# Editing a nanobody against a Haloferacaceae glutamyl-tRNA reductase dimerisation domain protein

The target is a tetrapyrrole biosynthesis glutamyl-tRNA reductase dimerisation domain-containing protein from Haloferacaceae.

Target sequence: MTDLSPDVHAVLTQLLDEAREHVRAGDSETAYELVETGETVTKNKVPAGELKARLLHGWAELPSLVEHDPAVATEYLQSMQRLLDEQSG

Starting nanobody (VHH), numbered sequentially along the chain: QVQLQESGGGLVQAGGSLRLSCAASGTIFRIRMMGWYRQAPGKEREFVATILSNGKVKYADSVKGRFTISRDNAKNTVYLQMNSLKPEDTAVYYCAVLASPSGSDDDVGLYWGQGTQVTVSS

The two are predicted to dock like this:
């Protein structure tokens, strides 16, 4: 299957969702761990292509956003979720 | 390689309880996250509960207050206590584990169990 598998989609969705919750709660340490995990899952489990490249870019930008502008980080995580959902259809 | 062994599914009447277990074995350096997902026939796999390495938990709204996720770190085992079961909870339940089989954090992999059937009759 060349498309994103439903189980990888579900796990990435959960990682994005939980990261957003912890950013909003001010728990940056947990948020950083979830972002790092999301990057590794994306690297290892998302097929080569535009989705993978865009997700990896997003994961790479998030530590700075979490540190410097948490409100933007939560919106950015939501945009990554939208990107993921557009590719699941 | 990380291997997952699920157990505890079965047939139960509405209002009853079941306890699911998922033991992770093989070469395991660190487990980052463990969780449960479920899939009913004709539906997409949906999130049920997760527990992070630091013990923080999250539940789907549909199970909150009825299900409890817990973890035994010594056994690398995650549990799902399911109380007040409803026919809507009928599904195949899958455990999912994000774990590092080597000593590197860059080596986190996603592992799934084979699934265990939970059937709740009225």
């Amino acid at each position: 299957m060349t498309d994103l598998s439903p189980d990888v989609h579900a796990v990435l969705t959960q990682l994005l969702d939980e990261a957003r919750e912890h950013v909003r709660a001010g728990d940056s340490e947990t948020a950083y761990e979830l972002v790092e995990t999301g990057e590794t899952v994306t690297k290892n489990k998302v097929p080569a292509g535009e989705l993978k490249a865009r997700l990896l870019h997003g994961w790479a930008e998030l530590p700075s956003l979490v540190e410097h502008d948490p409100a933007v980080a939560t919106e950015y995580l939501q945009s990554m979720q939208r990107l993921l959902d557009e590719q699941s259809g | 390689q990380v291997q997952l062994q699920e157990s505890g599914g079965g047939l139960v009447q509405a209002g009853g309880s079941l306890r699911l277990s998922c033991a992770a074995s093989g070469t395991i350096f660190r487990i980052r996250m463990m969780g449960w997902y479920r899939q009913a026939p004709g539906k997409e796999r949906e999130f049920v509960a997760t527990i992070l390495s630091n013990g923080k938990v999250k539940y789907a709204d549909s199970v909150k207050g009825r299900f409890t996720i817990s973890r035994d770190n010594a056994k690398n085992t995650v549990y799902l206590q399911m109380n007040s079961l409803k026919p809507e909870d009928t599904a195949v339940y899958y455990c999912a584990v994000l774990a590092s089989p080597s000593g590197s954090d860059d080596d986190v992999g996603l592992y799934w169990g084979q699934g265990t059937q939970v059937t709740v009759s009225s």

All structures and binding effects here are computed predictions, and none has been measured.

## Mutant 1: S53E and L110M

With S53E and L110M applied, predicted binding is roughly maintained. In CDR2, S53 hydrogen-bonds to target E33, whereas glutamate finds no steady partner. In CDR3, methionine covers target V8 and V11 just as L110 does. The binder's framework also loses Y37's contact with target A10 and W112's hydrogen bond to target D7, so these interactions appear dispensable. The starting design remains the parent sequence.

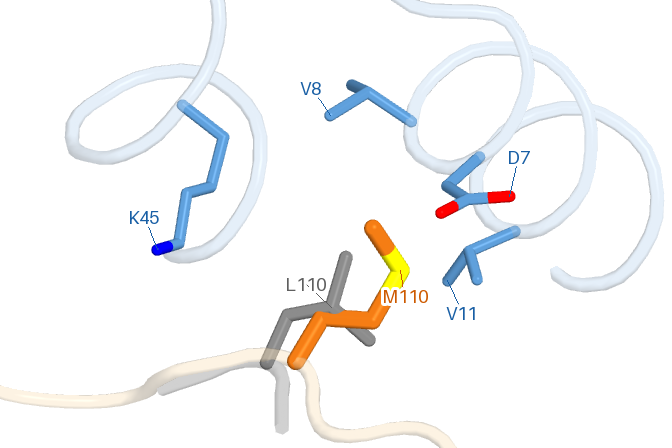
L110M beside target D7, V8, V11 and K45, with the old side chain gray, the new one orange and target residues blue. The close-ups each come from a single predicted structure, whose polar contacts are dashed; the text follows the consensus of the predictions, so the two can differ.

## Mutant 2: T50I, N54E and K56F

With T50I, N54E and K56F, the binder's predicted hold loosens sharply, and no reliable pose emerges. In the parent sequence, these CDR2 residues supply polar contacts: T50 hydrogen-bonds to target E18, N54 does so to target T30, and K56 lies against target H22 while pairing with D27. Trading a positive charge for a negative one near an acidic surface plausibly hurts, but no single edit can be blamed. None is kept.

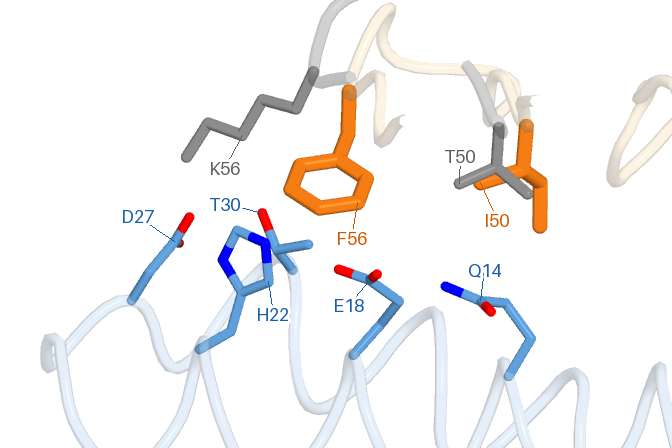
K56F and T50I with target Q14, E18, H22, D27 and T30.

## Mutant 3: T50Y, L98F and L110F

The calculations indicate that T50Y, L98F and L110F together strongly disfavor complex formation. No trustworthy pose remains to inspect. In the parent sequence, CDR3's L98 nestles among target V11, L15 and V41, with L110 on the neighboring hydrophobic patch and T50 at target E18. Aromatic rings may be too bulky for one or more of these sites. The edits are dropped.

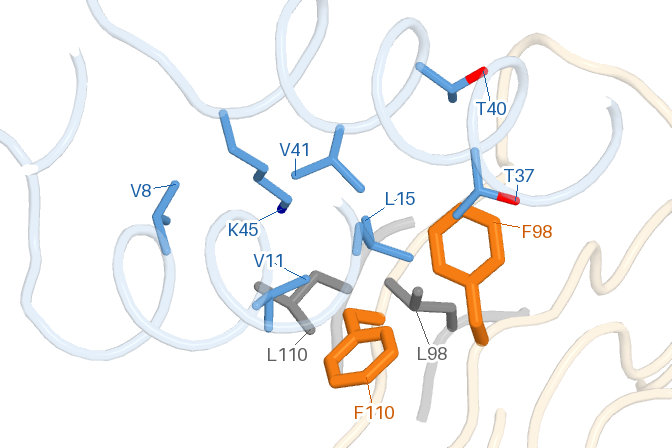
L98F and L110F with target V8, V11, L15, T37, T40, V41 and K45.

## Mutant 4: L98W and V108A

The L98W/V108A mutant's predicted grip is far looser than before, and its placement is uncertain. Tryptophan needs much more room than L98, while alanine offers less surface than CDR3's V108, which rests on target T40 and makes a backbone hydrogen bond to N44. Crowding or lost packing could be responsible. The parent sequence stands.

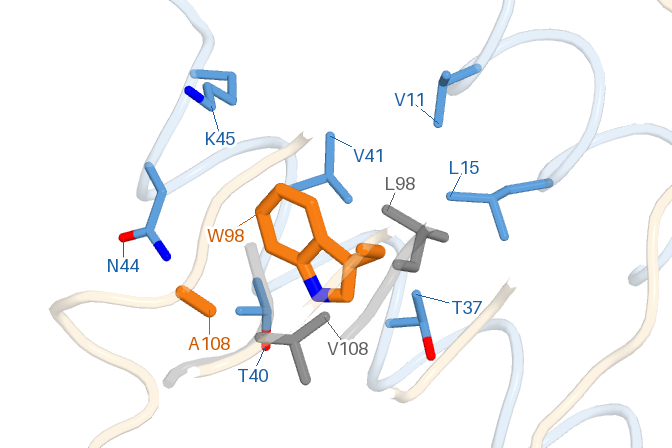
L98W and V108A with target V11, L15, T37, T40, V41, N44 and K45.

## Mutant 5: M34A and L110I

With M34A and L110I in place, the target is predicted to be engaged far better than by the parent sequence. Binder position 34, in CDR1, has no steady target contact before or after, and I110 covers the same target V8 and V11 as leucine. Elsewhere, binder T50 gains contact with target Q14, and the backbone of binder D105 hydrogen-bonds to target N44. Binder Y37 leaves target A10, and W112 loses its D7 hydrogen bond and V11 contact.

The binder may settle differently, but these contacts explain neither the size of the gain nor which edit causes it. This becomes the parent sequence.

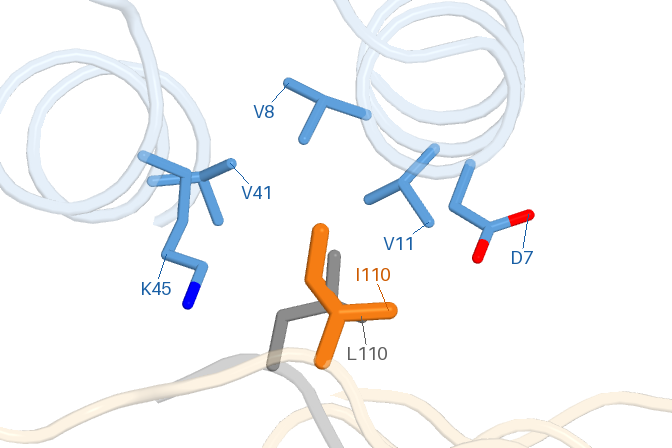
L110I with target D7, V8, V11, V41 and K45.

## Mutant 6: K58R, P101L and V108I

With K58R, P101L and V108I applied, predicted binding is enhanced. CDR2's K58 forms salt bridges with target D17 and E21. Arginine pairs with E18 instead, while still lying along E18 and E21, so this acidic stretch keeps a positive partner. I108 stays on target T40, and its backbone hydrogen bond moves from N44 to K45. CDR3 position 101 has no steady contact either way.

Binder Y37 gains a hydrogen bond to target Q14, while binder R45 loses a salt bridge to target D7. The credit cannot be divided, and all three edits are carried forward.

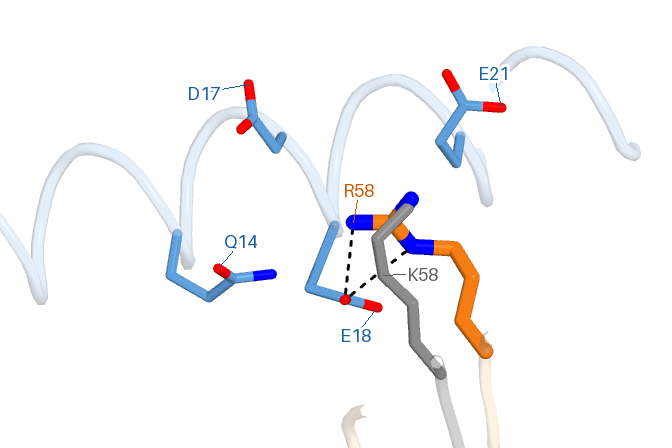
K58R with target Q14, D17, E18 and E21.

## Mutant 7: I110P

With I110P, the modelled hold is essentially unchanged. Proline's ring still meets target V8 and V11, suggesting that this patch accepts several nonpolar shapes. Binder R45 and D107 gain salt bridges to target D7 and K45 respectively, I108 reaches target V41, and D105 no longer sits near the like-charged target E36. These gains may be offset by lost hydrogen bonds from Y37 to target Q14 and from I108's backbone to target K45. I110 stays.

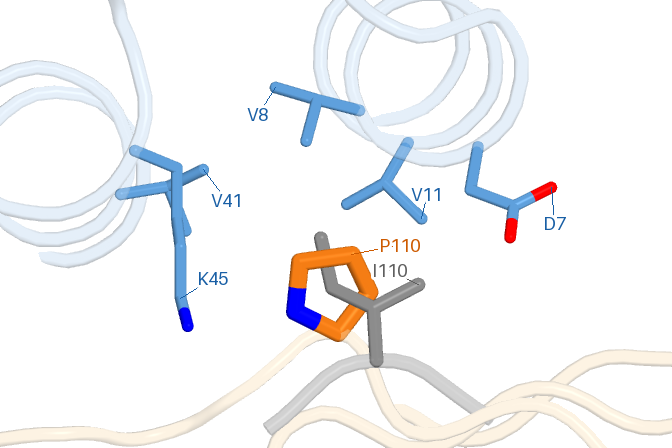
I110P with target D7, V8, V11, V41 and K45.

## Mutant 8: S53G and L98R

The calculations indicate that S53G with L98R heavily disfavors the complex, leaving no credible pose. By now S53 only grazes target E33, whereas L98 sits among target V11, L15 and V41. Burying arginine's charge there is the likelier problem, although glycine could also make CDR2 more flexible. Neither edit is kept.

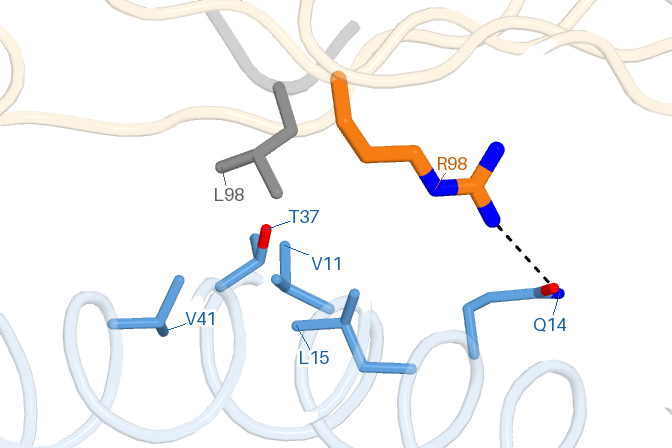
L98R with target V11, Q14, L15, T37 and V41.

## Mutant 9: V57T and L101E

The V57T/L101E mutant's predicted grip is looser than before. Neither CDR2 position 57 nor CDR3 position 101 steadily touches the target, before or after, so the contacts leave the loss unexplained. The parent sequence is retained.

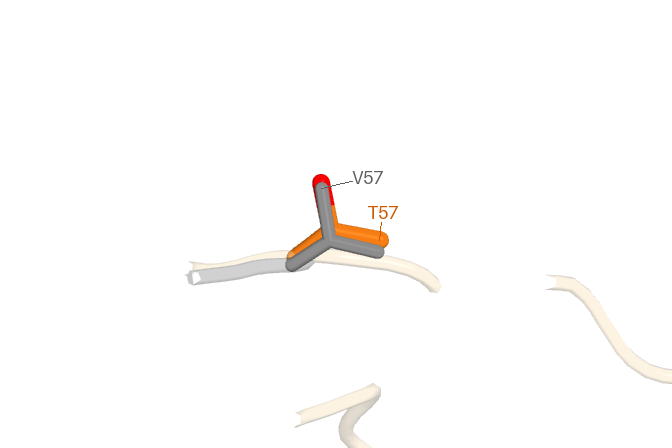
V57T, with no target residue close enough to be drawn.

## Mutant 10: S100D

With S100D in place, the target is predicted to be engaged better than by the parent sequence. Neither serine nor aspartate at this CDR3 position makes steady target contact, but binder I108 now also leans on target N44. Aspartate may help shape the loop, though that is an inference. S100D joins the parent sequence.

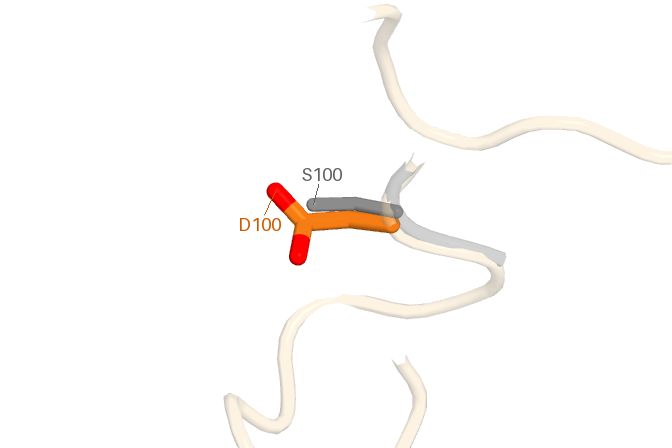
S100D, with no target residue near enough to be drawn.

## Mutant 11: L52N and L98H

With L52N and L98H applied, predicted binding is greatly reduced. CDR2's L52 normally rests on target L34, but asparagine contacts and hydrogen-bonds to T30. H98 leaves the hydrophobic site for a hydrogen bond to target E18.

The whole pose shifts. Binder M33 moves off target Q14 and onto T30 and L34, binder T50 reaches target H22, and binder R32 lets go of target T37. The new hydrogen bonds apparently cannot replace the leucines' nonpolar contacts. Both edits are discarded.

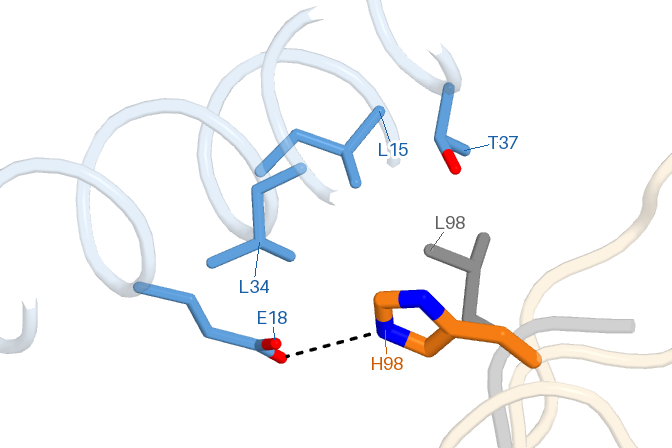
L98H with target L15, E18, L34 and T37, the old binder overlaid on the new pose.

## Mutant 12: L98G

With L98G, the computed hold loosens drastically. Glycine leaves position 98 without its contacts to target V11, L15 and V41. Binder I108 picks up target V41 and W112 reaches A10, while Y37 loses its hydrogen bond to Q14. This lone edit isolates the importance of L98, probably as the side chain that fills this hydrophobic site. Leucine stays.

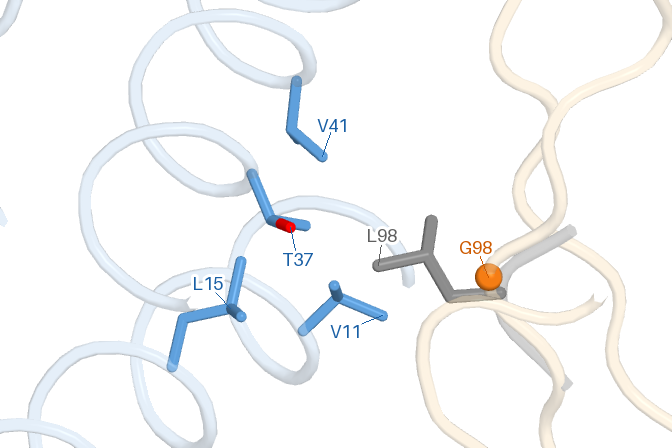
L98G with target V11, L15, T37 and V41.

## Mutant 13: T50V and I108T

The calculations indicate that T50V with I108T is about neutral toward complex formation. Valine, similar in shape to T50, keeps the contacts with target Q14 and E18 without the hydrogen bond, suggesting that fit matters more than the hydroxyl. T108 stays on target T40 and loses the packing against N44, while its backbone hydrogen bond returns from K45 to N44.

Binder R45 pairs with target D7, L98 reaches T37 and D105 meets T40, but W112 loses its hydrogen bond to D7. The parent sequence is unchanged.

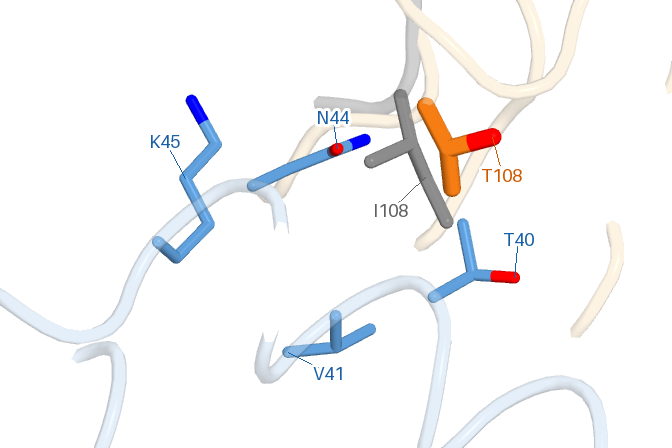
I108T with target T40, V41, N44 and K45.

## Mutant 14: R32Q, L52S and R58Y

The R32Q/L52S/R58Y mutant's predicted grip is much looser than before, with no dependable pose. In the parent sequence, CDR1's R32 lies against target T37 and hydrogen-bonds to it, L52 covers target L34, and R58 pairs with target E18. Losing positive charge and hydrophobic surface could both contribute. None of the edits is kept.

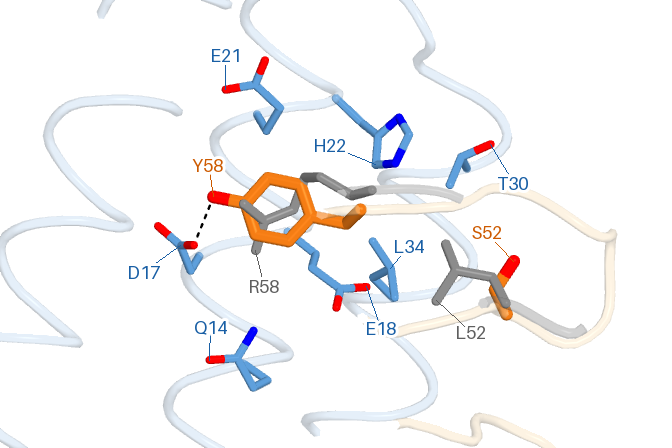
R58Y and L52S with target Q14, D17, E18, E21, H22, T30 and L34.

## Mutant 15: F29Y, V57T and D105P

With F29Y, V57T and D105P in place, the target is predicted to be engaged about as well as by the parent sequence. Binder positions 29, in CDR1, and 57 make no steady contact in either form. Proline removes D105's negative charge near target E36 and only brushes T40 and N44, with no net benefit. V57T's presence here hints that L101E was the costly edit in mutant 9, though neither is tested alone. The parent sequence stays.

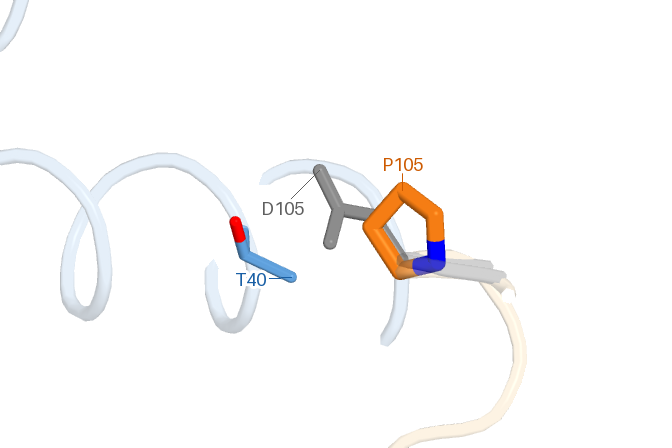
D105P with target T40.

## Mutant 16: L52W and D105S

With L52W and D105S applied, predicted binding is steeply reduced. W52 reaches beyond target L34 to L15 and T37, while S105 removes the charge near target E36 and skims T40. Binder L98 gains target T37, and D106 makes a backbone hydrogen bond to N44. However, Y37 loses its hydrogen bond to target Q14, K56 leaves H22 and I108 leaves N44.

Since position 105 appears to tolerate proline, tryptophan's bulk is the stronger suspect, perhaps displacing other contacts. Both edits are dropped.

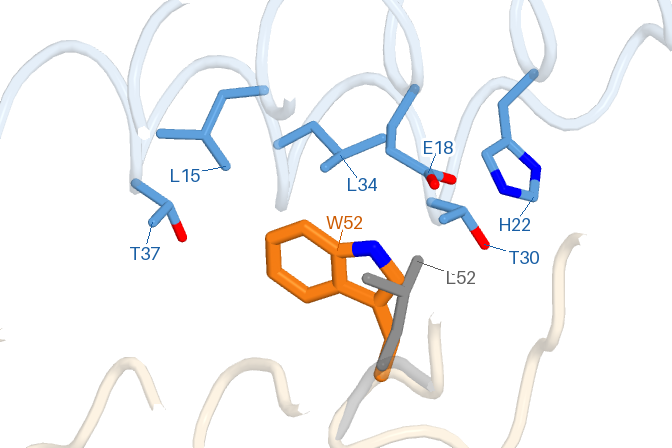
L52W with target L15, E18, H22, T30, L34 and T37.

## Mutant 17: M33W, R58K and G109Y

With M33W, R58K and G109Y, the predicted hold loosens greatly. CDR1's M33 touches target Q14 and L15, but tryptophan keeps only Q14. K58 trades the salt bridge with target E18 for its earlier ones with D17 and E21, and CDR3 position 109 scarcely reaches target K45 either way.

Binder D105 gains contact with target T40 and a backbone hydrogen bond to N44, but Y37 no longer rests against Q14, and L98 loses V11 and L15. Lysine served earlier parent sequences, so an aromatic edit disturbing L98 seems the likelier cause. None is kept.

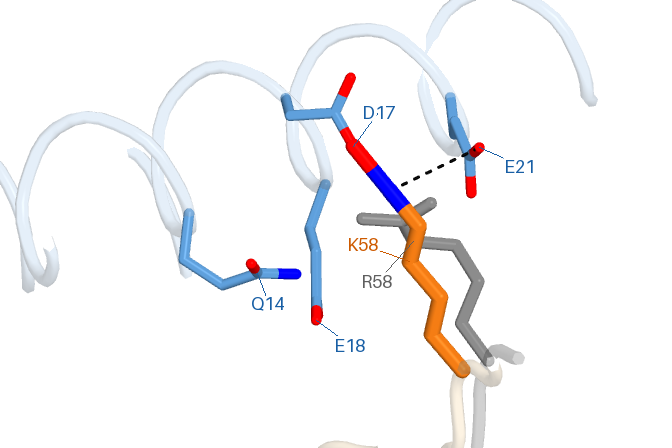
R58K with target Q14, D17, E18 and E21.

## What this target wants from a binder

The best design overall is mutant 10, carrying M34A, K58R, S100D, P101L, V108I and L110I. It is predicted to bind far better than the start, with a confidently modelled interface.

Final sequence: QVQLQESGGGLVQAGGSLRLSCAASGTIFRIRMAGWYRQAPGKEREFVATILSNGKVRYADSVKGRFTISRDNAKNTVYLQMNSLKPEDTAVYYCAVLADLSGSDDDIGIYWGQGTQVTVSS

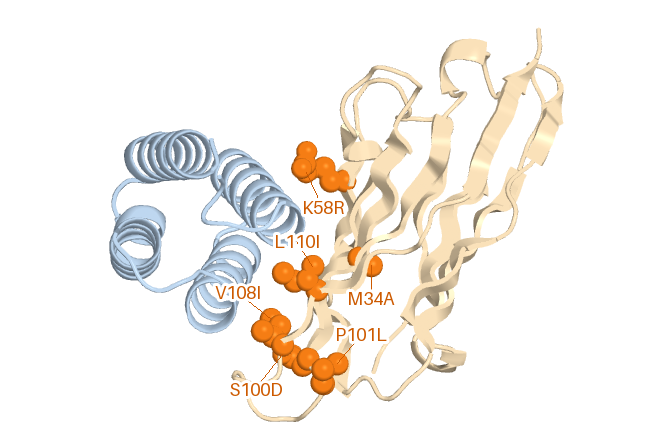
The final complex, with the target pale blue, the binder pale orange and side chains that differ from the start as orange spheres.

The predictions favor medium-sized nonpolar side chains on the target's hydrophobic helix surfaces. The clearest case is binder L98 against target V11, L15 and V41: every mutant replacing it fares far worse, although only glycine is tested alone. They also favor keeping L52 on target L34 and M33 on target Q14 and L15, on evidence from combined edits. Binder position 110, over target V8 and V11, is more forgiving, accepting leucine, methionine, isoleucine or proline.

Around this core, the predictions favor positive side chains facing acids, with binder K56 at target D27 and R58 at target E18 and E21. Binder position 50 suits compact threonine or valine, and position 108 takes isoleucine, valine or threonine against target T40. The best design also retains hydrogen bonds from binder R32, Y37, N54 and W112 to target T37, Q14, T30 and D7 respectively, and binder F47 against target Q14. D100 helps without steady target contact, so indirect positions deserve attention too.

The predictions argue against emptying the L98 site, placing polar or charged groups at binder positions 52 and 98, or crowding positions 33, 52 and 98 with aromatic rings. Extra contacts at an edited residue are a poor guide when the neighboring ones are lost.